Client: My target is an N-acetyltransferase family protein from Eubacteriales. Where does my 78-residue minibinder sit on it?

Target: MINIRRVKKSDADALLNIYTPYVHTPISFECDVPSSEEFLKRICQISKDYPYLVCEVDGNIVGYAYANKFKEREAYQWGAELTAYIDEKYNGKGIGRTFYNAIIDILKLQNIKTVYALVTKSNTKSDRLHKSLGFSIAGIYHNTGYKLGEWHDVICFEKIIGHYDAIPEKFKSIREINDQLIIDICKQNQDILNNIDINHRN

Starting binder: SKFTPEEEEIVEGLYDILSDLLFDVAAVDKNLAGLSTAKRNAYKNALAGRARAQVKGLYGDRVEVEFDADKNKVTIYI

Modelled complex:
């Protein structure tokens, strides 16, 4: 039974455990595993204004995803960057797609017009996911990060999710959004995933 | 529960198609609530038939699709 919900402070250690293996790969450009305290601060800082979601399978946390500001300056307020990390054992079960669909629906309520994802070029599973969700390549940052003895390219994916009005409504913090709408979006997306059952035939 | 790399690629493609199907059948329940259950299920089964045809076109006999209109549930066998 899959449950999608907003993050709690008590989730920090479980999420850090999911993130930690990725710190040892080019998928994350983090070079050192952050402390539990530092990771909790990141959760609190991001979830203040943006959706930060957790996936549970039979009550166990198996992944998380969030949006964050694209860039600091006010003119960028209508863009958001998406991030997701899933326990390796739960890859290929539609969880990443479900996170992005839920987060994008929430971001539309917040007046976000464009979403972005930065994906290390070698991360082919994430590349396929973004393409299947209708993202396009906005650009490639060549040799933009050094890790594990080599230089890495990063692909910037983008997806238009709103209309570029001549006078756009300002970004709304998630604190300004009715909590029940967020709950309903999460439930709709988890119910779709719970209603897909894929079995090995033989 | 273990899929080969080739099967994993098929599974990722299936989640795309099946998620669209299940959003569409949920919309039938919402937008056509004034119709009988039998009529809504006829629309849902037509939608599922199109999704099944799409799956068959991509993956042939490797994938079998079952849809339950009363539960809005899809079951796949690979």
């Amino acid at each position: 039974m899959i449950n999608i919900r907003r993050v709690k402070k008590s989730d920090a250690d479980a999420l850090l455990n999911i993130y930690t293996p990725y710190v040892h790969t080019p998928i994350s450009f983090e070079c050192d595993v952050p402390s539990s305290e530092e990771f909790l601060k990141r959760i609190c800082q991001i979830s203040k204004d943006y959706p930060y979601l957790v996936c549970e399978v039979d009550g166990n946390i198996v992944g998380y995803a969030y949006a964050n500001k694209f860039k600091e300056r006010e003119a960028y307020q209508w863009g958001a960057e998406l991030t997701a990390y899933i326990d390796e054992k739960y890859n290929g079960k539609g969880i990443g797609r479900t996170f992005y669909n839920a987060i994008i629906d929430i971001l539309k309520l917040q007046n976000i017009k464009t979403v972005y994802a930065l994906v290390t070029k070698s991360n082919t599973k994430s590349d396929r996911l973004h393409k299947s969700l209708g993202f396009s390549i906005a650009g490639i940052y060549h040799n933009t990060g050094y890790k594990l003895g080599e230089w890495h390219d990063v692909i910037c994916f983008e997806k238009i999710i709103g209309h570029y009005d001549a006078i756009p409504e300002k970004f709304k913090s998630i604190r300004e959004i009715n909590d029940q709408l967020i709950i309903d979006i999460c439930k709709q997306n988890q119910d779709i995933l719970n209603n897909i059952d894929i079995n090995h035939r033989n | 529960s273990k899929f080969t790399p080739e099967e994993e690629e098929i599974v990722e493609g299936l989640y795309d198609i099946l998620s669209d199907l299940l959003f569409d059948v949920a919309a039938v329940d919402k937008n056509l609530a004034g119709l009988s259950t039998a009529k809504r299920n006829a629309y849902k089964n037509a939608l599922a038939g199109r999704a099944r045809a799409q799956v068959k076109g991509l993956y042939g006999d490797r994938v079998e699709v079952e849809f339950d209109a009363d539960k809005n549930k899809v079951t796949i066998y690979i």

Consultant: The binder's second strand pairs with the target's strand at Ile196 to His200, while its first helix covers target Ile192, Leu193, Ile196 and Ile198 and reaches Arg97. All structures and outcomes here are computed, not measured.

Client: Is Lys2Glu, in the binder's opening loop, bad news for binding?

Consultant: No, the prediction is neutral. Lysine only grazes target His200; glutamate brings a backbone hydrogen bond to it, without evident benefit. The start remains the incumbent, the best design so far, on which each edit is made.

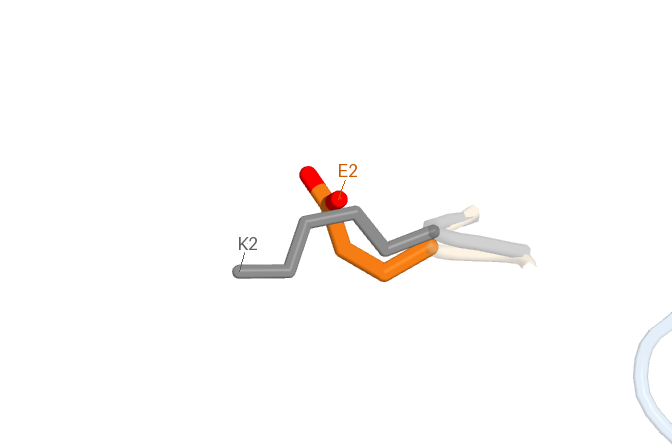
Lys2Glu, with the old binder overlaid on the new pose, old side chain gray and new orange; target residues, otherwise blue, are too distant to draw. In every panel, a dashed line is a polar contact in that particular model; the description keeps to bonds found in a majority of the models.

Client: With Glu9Asp in the first helix, would the complex be more or less stable?

Consultant: About equally stable, as modelled. Either acid only brushes target Arg128, and binder Glu7 loses its hydrogen bond to target His200. The incumbent stays.

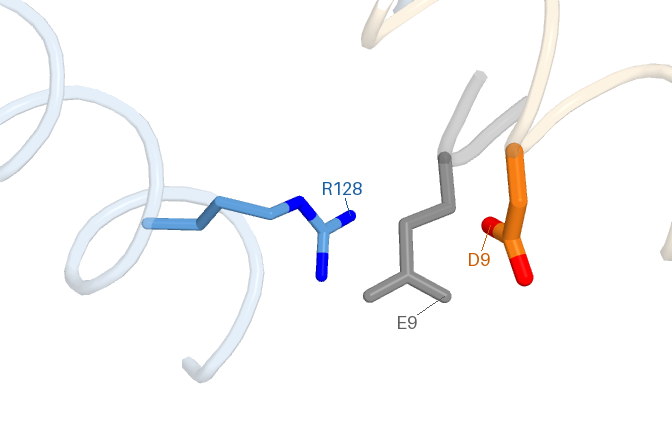
Glu9Asp beside target Arg128.

Client: How does Ile76Ala, in the second strand, fare against the incumbent?

Consultant: It is predicted to fare better, and is kept. Alanine retains the backbone hydrogen bonds to target Asp197 and Asn199 but gives up isoleucine's contact with Ile198. Binder Phe3 and Leu14 now meet that residue, suggesting that a smaller side chain lets its neighbours settle closer.

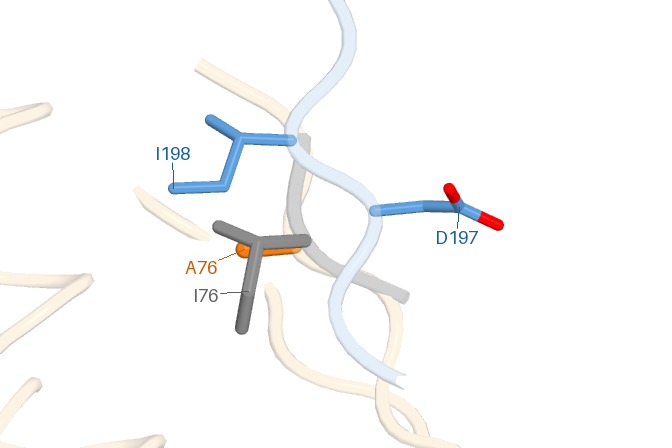
Ile76Ala with target Asp197 and Ile198.

Client: Is Phe23Trp, in the first helix, affinity-enhancing, reducing or neutral?

Consultant: Affinity-neutral by prediction, so it is dropped. Phenylalanine rests on target Ile192; tryptophan also reaches Gln188 and Asn189, but those polar residues may offer a larger ring little.

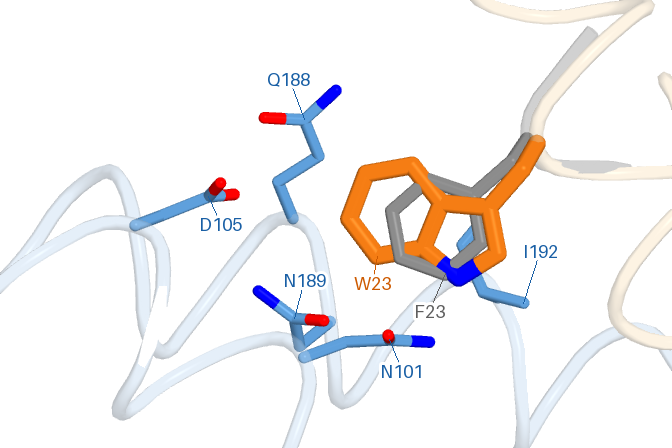
Phe23Trp among target Asn101, Asp105, Gln188, Asn189 and Ile192.

Client: Is Arg52Lys, in the second helix, bad news?

Consultant: Yes, predicted binding suffers, so arginine stays. Neither residue makes lasting contact with the target. Binder Asp16 stops packing against target Arg97, but the contacts don't explain why.

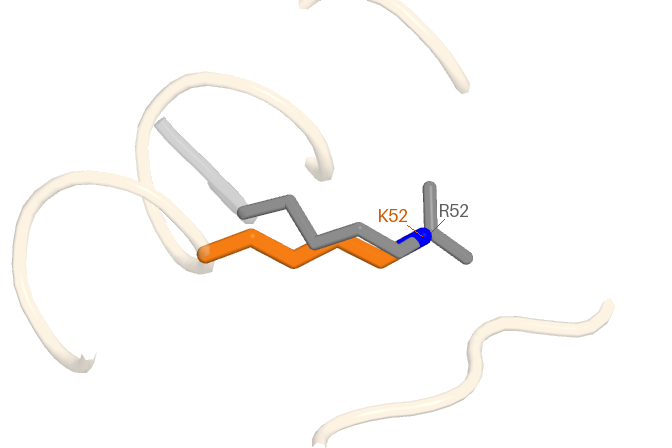
Arg52Lys, with no target residue near enough to draw.

Client: Would Ala76Tyr make the complex more or less stable?

Consultant: Far less stable in the model, so alanine stays. Tyrosine keeps the backbone bonds and adds packing against target Ile196 and Ile198, but binder Val11 and Leu14 lose Ile198, and binder Phe3 loses target Asn199. Despite some gains along the strand, the ring probably wedges the helix away.

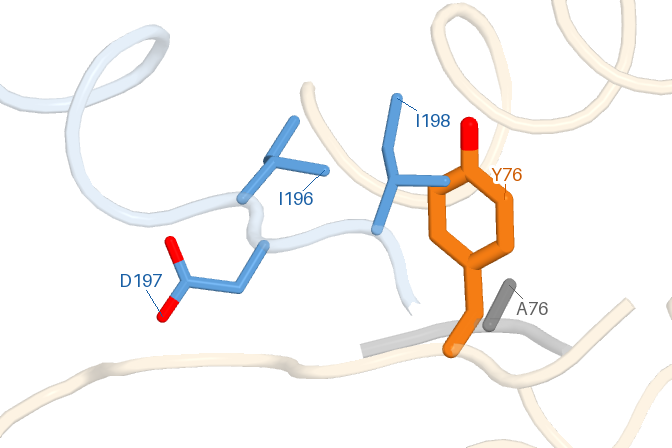
Ala76Tyr against target Ile196, Asp197 and Ile198.

Client: How does the Glu7Asn design fare?

Consultant: About equally, by prediction, and the incumbent stands. This first-helix glutamate skims target His200, whereas asparagine has no consistent partner. Binder Phe3 also loses its packing along target Ile198 to His200, apparently at little cost.

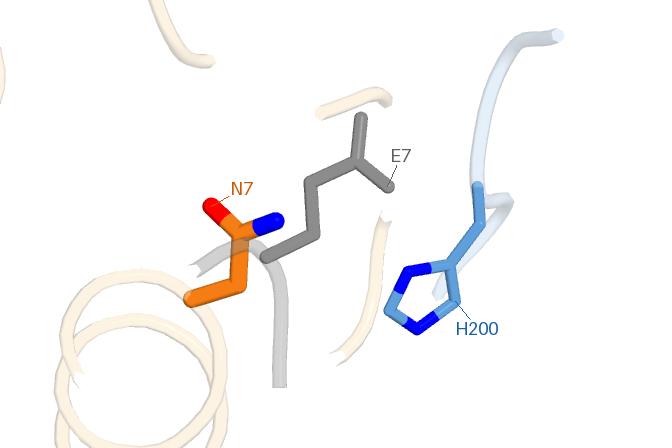
Glu7Asn near target His200.

Client: How would you categorise Phe23Arg?

Consultant: Affinity-enhancing, as computed, and it joins the incumbent. Arginine keeps phenylalanine's contact with target Ile192, lies against Asn101, forms a salt bridge with Asp105 and hydrogen-bonds to Asn189. Since tryptophan brings no gain, matching these polar partners probably matters more than size.

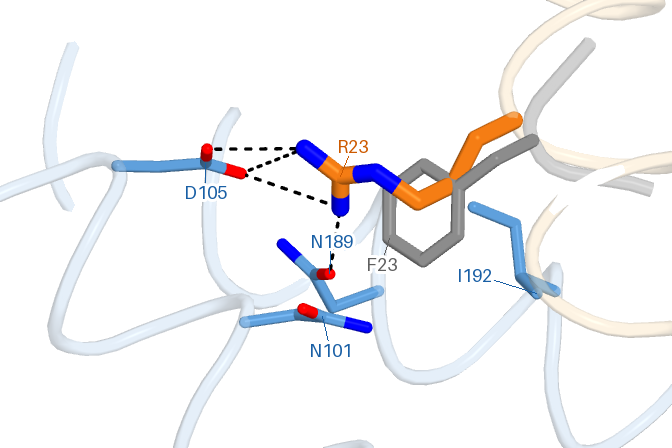
Phe23Arg with target Asn101, Asp105, Asn189 and Ile192.

Client: Frankly, is Lys2Ser bad for binding?

Consultant: No, it is expected to be neutral, and lysine stays. Like glutamate, serine turns a glancing contact with target His200 into a backbone hydrogen bond. The side chain seems to matter little here.

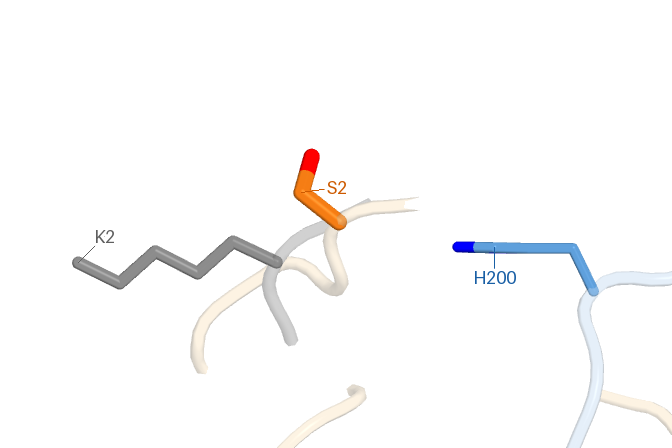
Lys2Ser beside target His200.

Client: If Ser19Ile went into the first helix, would stability rise or fall?

Consultant: The modelled complex is more stable, and the edit carries forward. Serine scarcely reaches the target; isoleucine nestles against its Gly94, Arg97, Leu193 and Ile196, plausibly filling a largely nonpolar hollow. Binder Glu12 also gains a salt bridge to target Lys125.

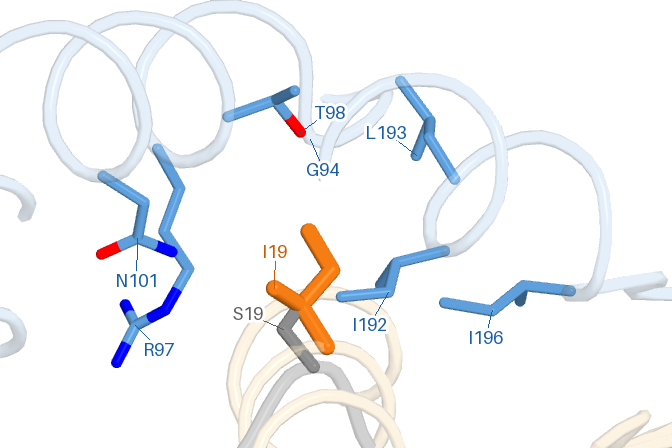
Ser19Ile among target Gly94, Arg97, Thr98, Asn101, Ile192, Leu193 and Ile196.

Client: How does Lys73Leu, in the second strand, compare with the incumbent?

Consultant: It fares about equally in the prediction and isn't kept. Both residues lean on target Asn195. Leucine forfeits the salt bridge to target Asp197, which therefore looks dispensable.

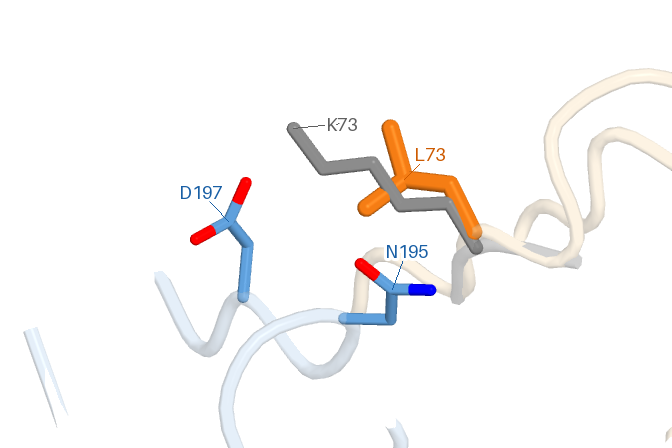
Lys73Leu with target Asn195 and Asp197.

Client: Which category fits Glu64Arg, in the first strand?

Consultant: Predicted affinity-neutral, leaving the incumbent unchanged. Glutamate hardly meets target Arg201, while arginine puts a like charge nearby, and binder Arg62 loses its backbone hydrogen bond there. Water may soften the repulsion.

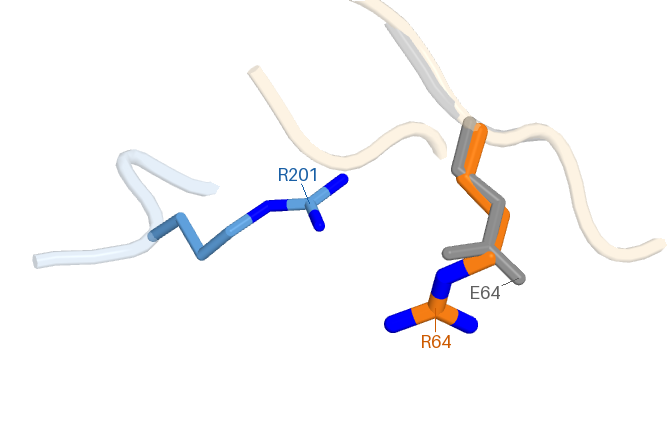
Glu64Arg near target Arg201.

Client: Is Arg62Leu, in a binder loop, bad news?

Consultant: No, computed binding is about the same, and arginine stays. The backbone hydrogen bond to target Arg201 gives way to a faint contact, so that bond seems to contribute little.

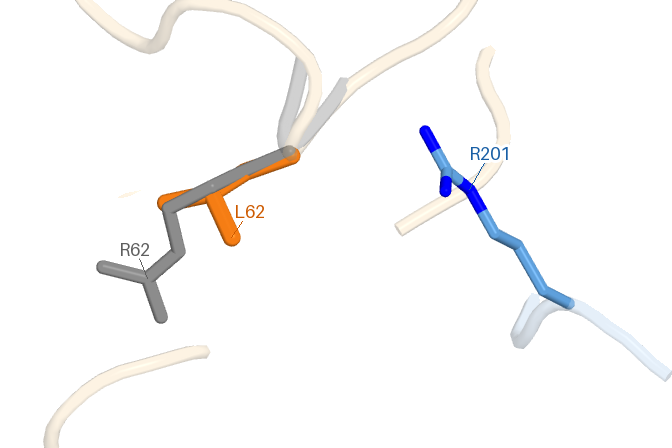
Arg62Leu beside target Arg201.

Client: Would Leu18Arg, in the first helix, leave the complex more or less stable?

Consultant: Far less stable, by prediction, so leucine stays. Both lie against target Ile196, and arginine adds a hydrogen bond to the backbone of Asp197, while binder Glu12 loses its salt bridge to target Lys125. Burying a charge in this nonpolar patch probably costs more than the new bond repays.

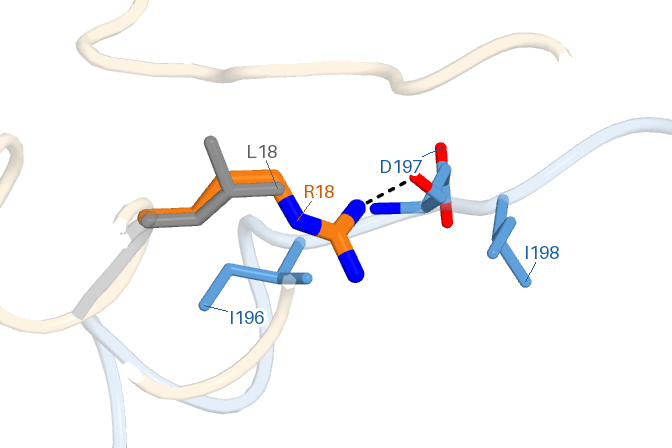
Leu18Arg with target Ile196, Asp197 and Ile198.

Client: How does Ala51Met, in the second helix, fare?

Consultant: About equally, as modelled, so it is set aside. Neither residue consistently engages the target. Shifts elsewhere, including a hydrogen bond from binder Glu7 to target His200, bring no clear advantage.

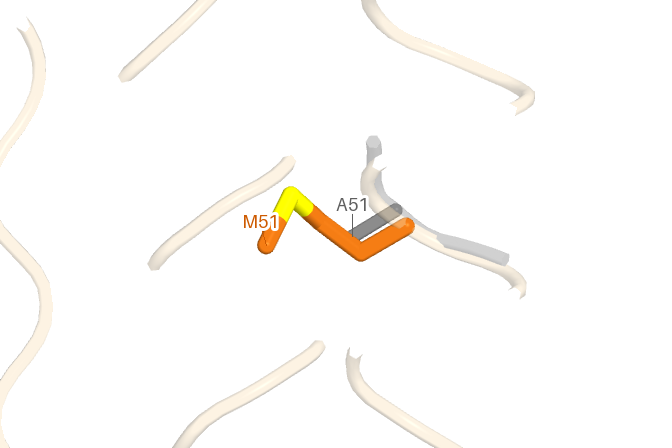
Ala51Met, with no target residue within drawing range.

Client: Is Leu18Tyr affinity-enhancing, reducing or neutral?

Consultant: Neutral for predicted affinity, and the incumbent holds. Tyrosine covers target Ile196 as leucine does, though binder Val74 and Thr75 lose some packing. Tolerance of this ring suggests that arginine's problem is charge rather than bulk.

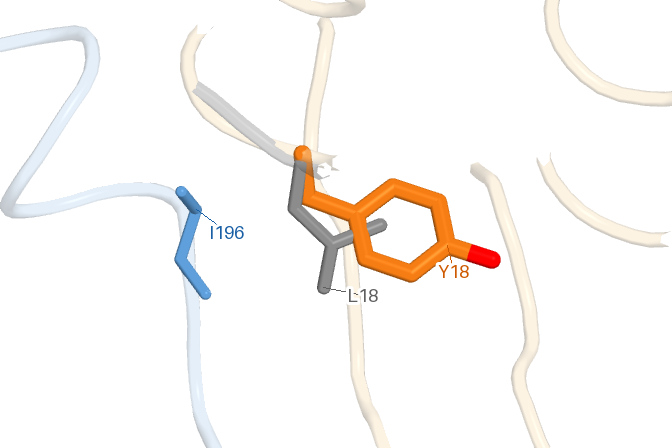
Leu18Tyr against target Ile196.

Client: Which design ranks best overall?

Consultant: The one carrying Ile76Ala, Phe23Arg and Ser19Ile. Its interface is confidently modelled, and it is predicted to bind far better than the start.

Its sequence: SKFTPEEEEIVEGLYDILIDLLRDVAAVDKNLAGLSTAKRNAYKNALAGRARAQVKGLYGDRVEVEFDADKNKVTAYI

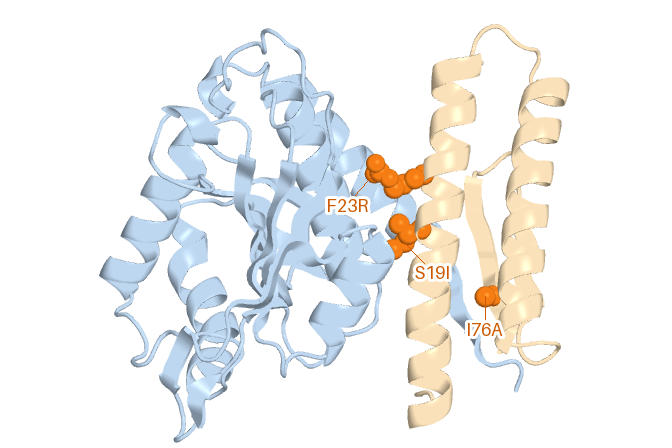
The whole final complex, target pale blue and binder pale orange, with side chains that differ from the start as orange spheres.

Client: What does this target want from a binder?

Consultant: The predictions favor a strand whose backbone, at binder positions 74, 76 and 78, pairs with target Asn195 to Arg201. Position 76 does best small, apparently leaving room for binder Phe3, Val11 and Leu14 around target Ile198.

On the helix, they favor nonpolar packing from Tyr15, Leu18, Ile19 and Leu22 around target Ile196. Charges suit the polar margins, with binder Arg23 facing target Asp105 and Asn189. Binder Asp16 and Asp20 also pair with target Arg97, though no edit tests them.

They argue against a bulky ring at binder position 76, a positive charge at 18 and, for unclear reasons, lysine in place of Arg52. Edits around target His200 and Arg201 make little predicted difference.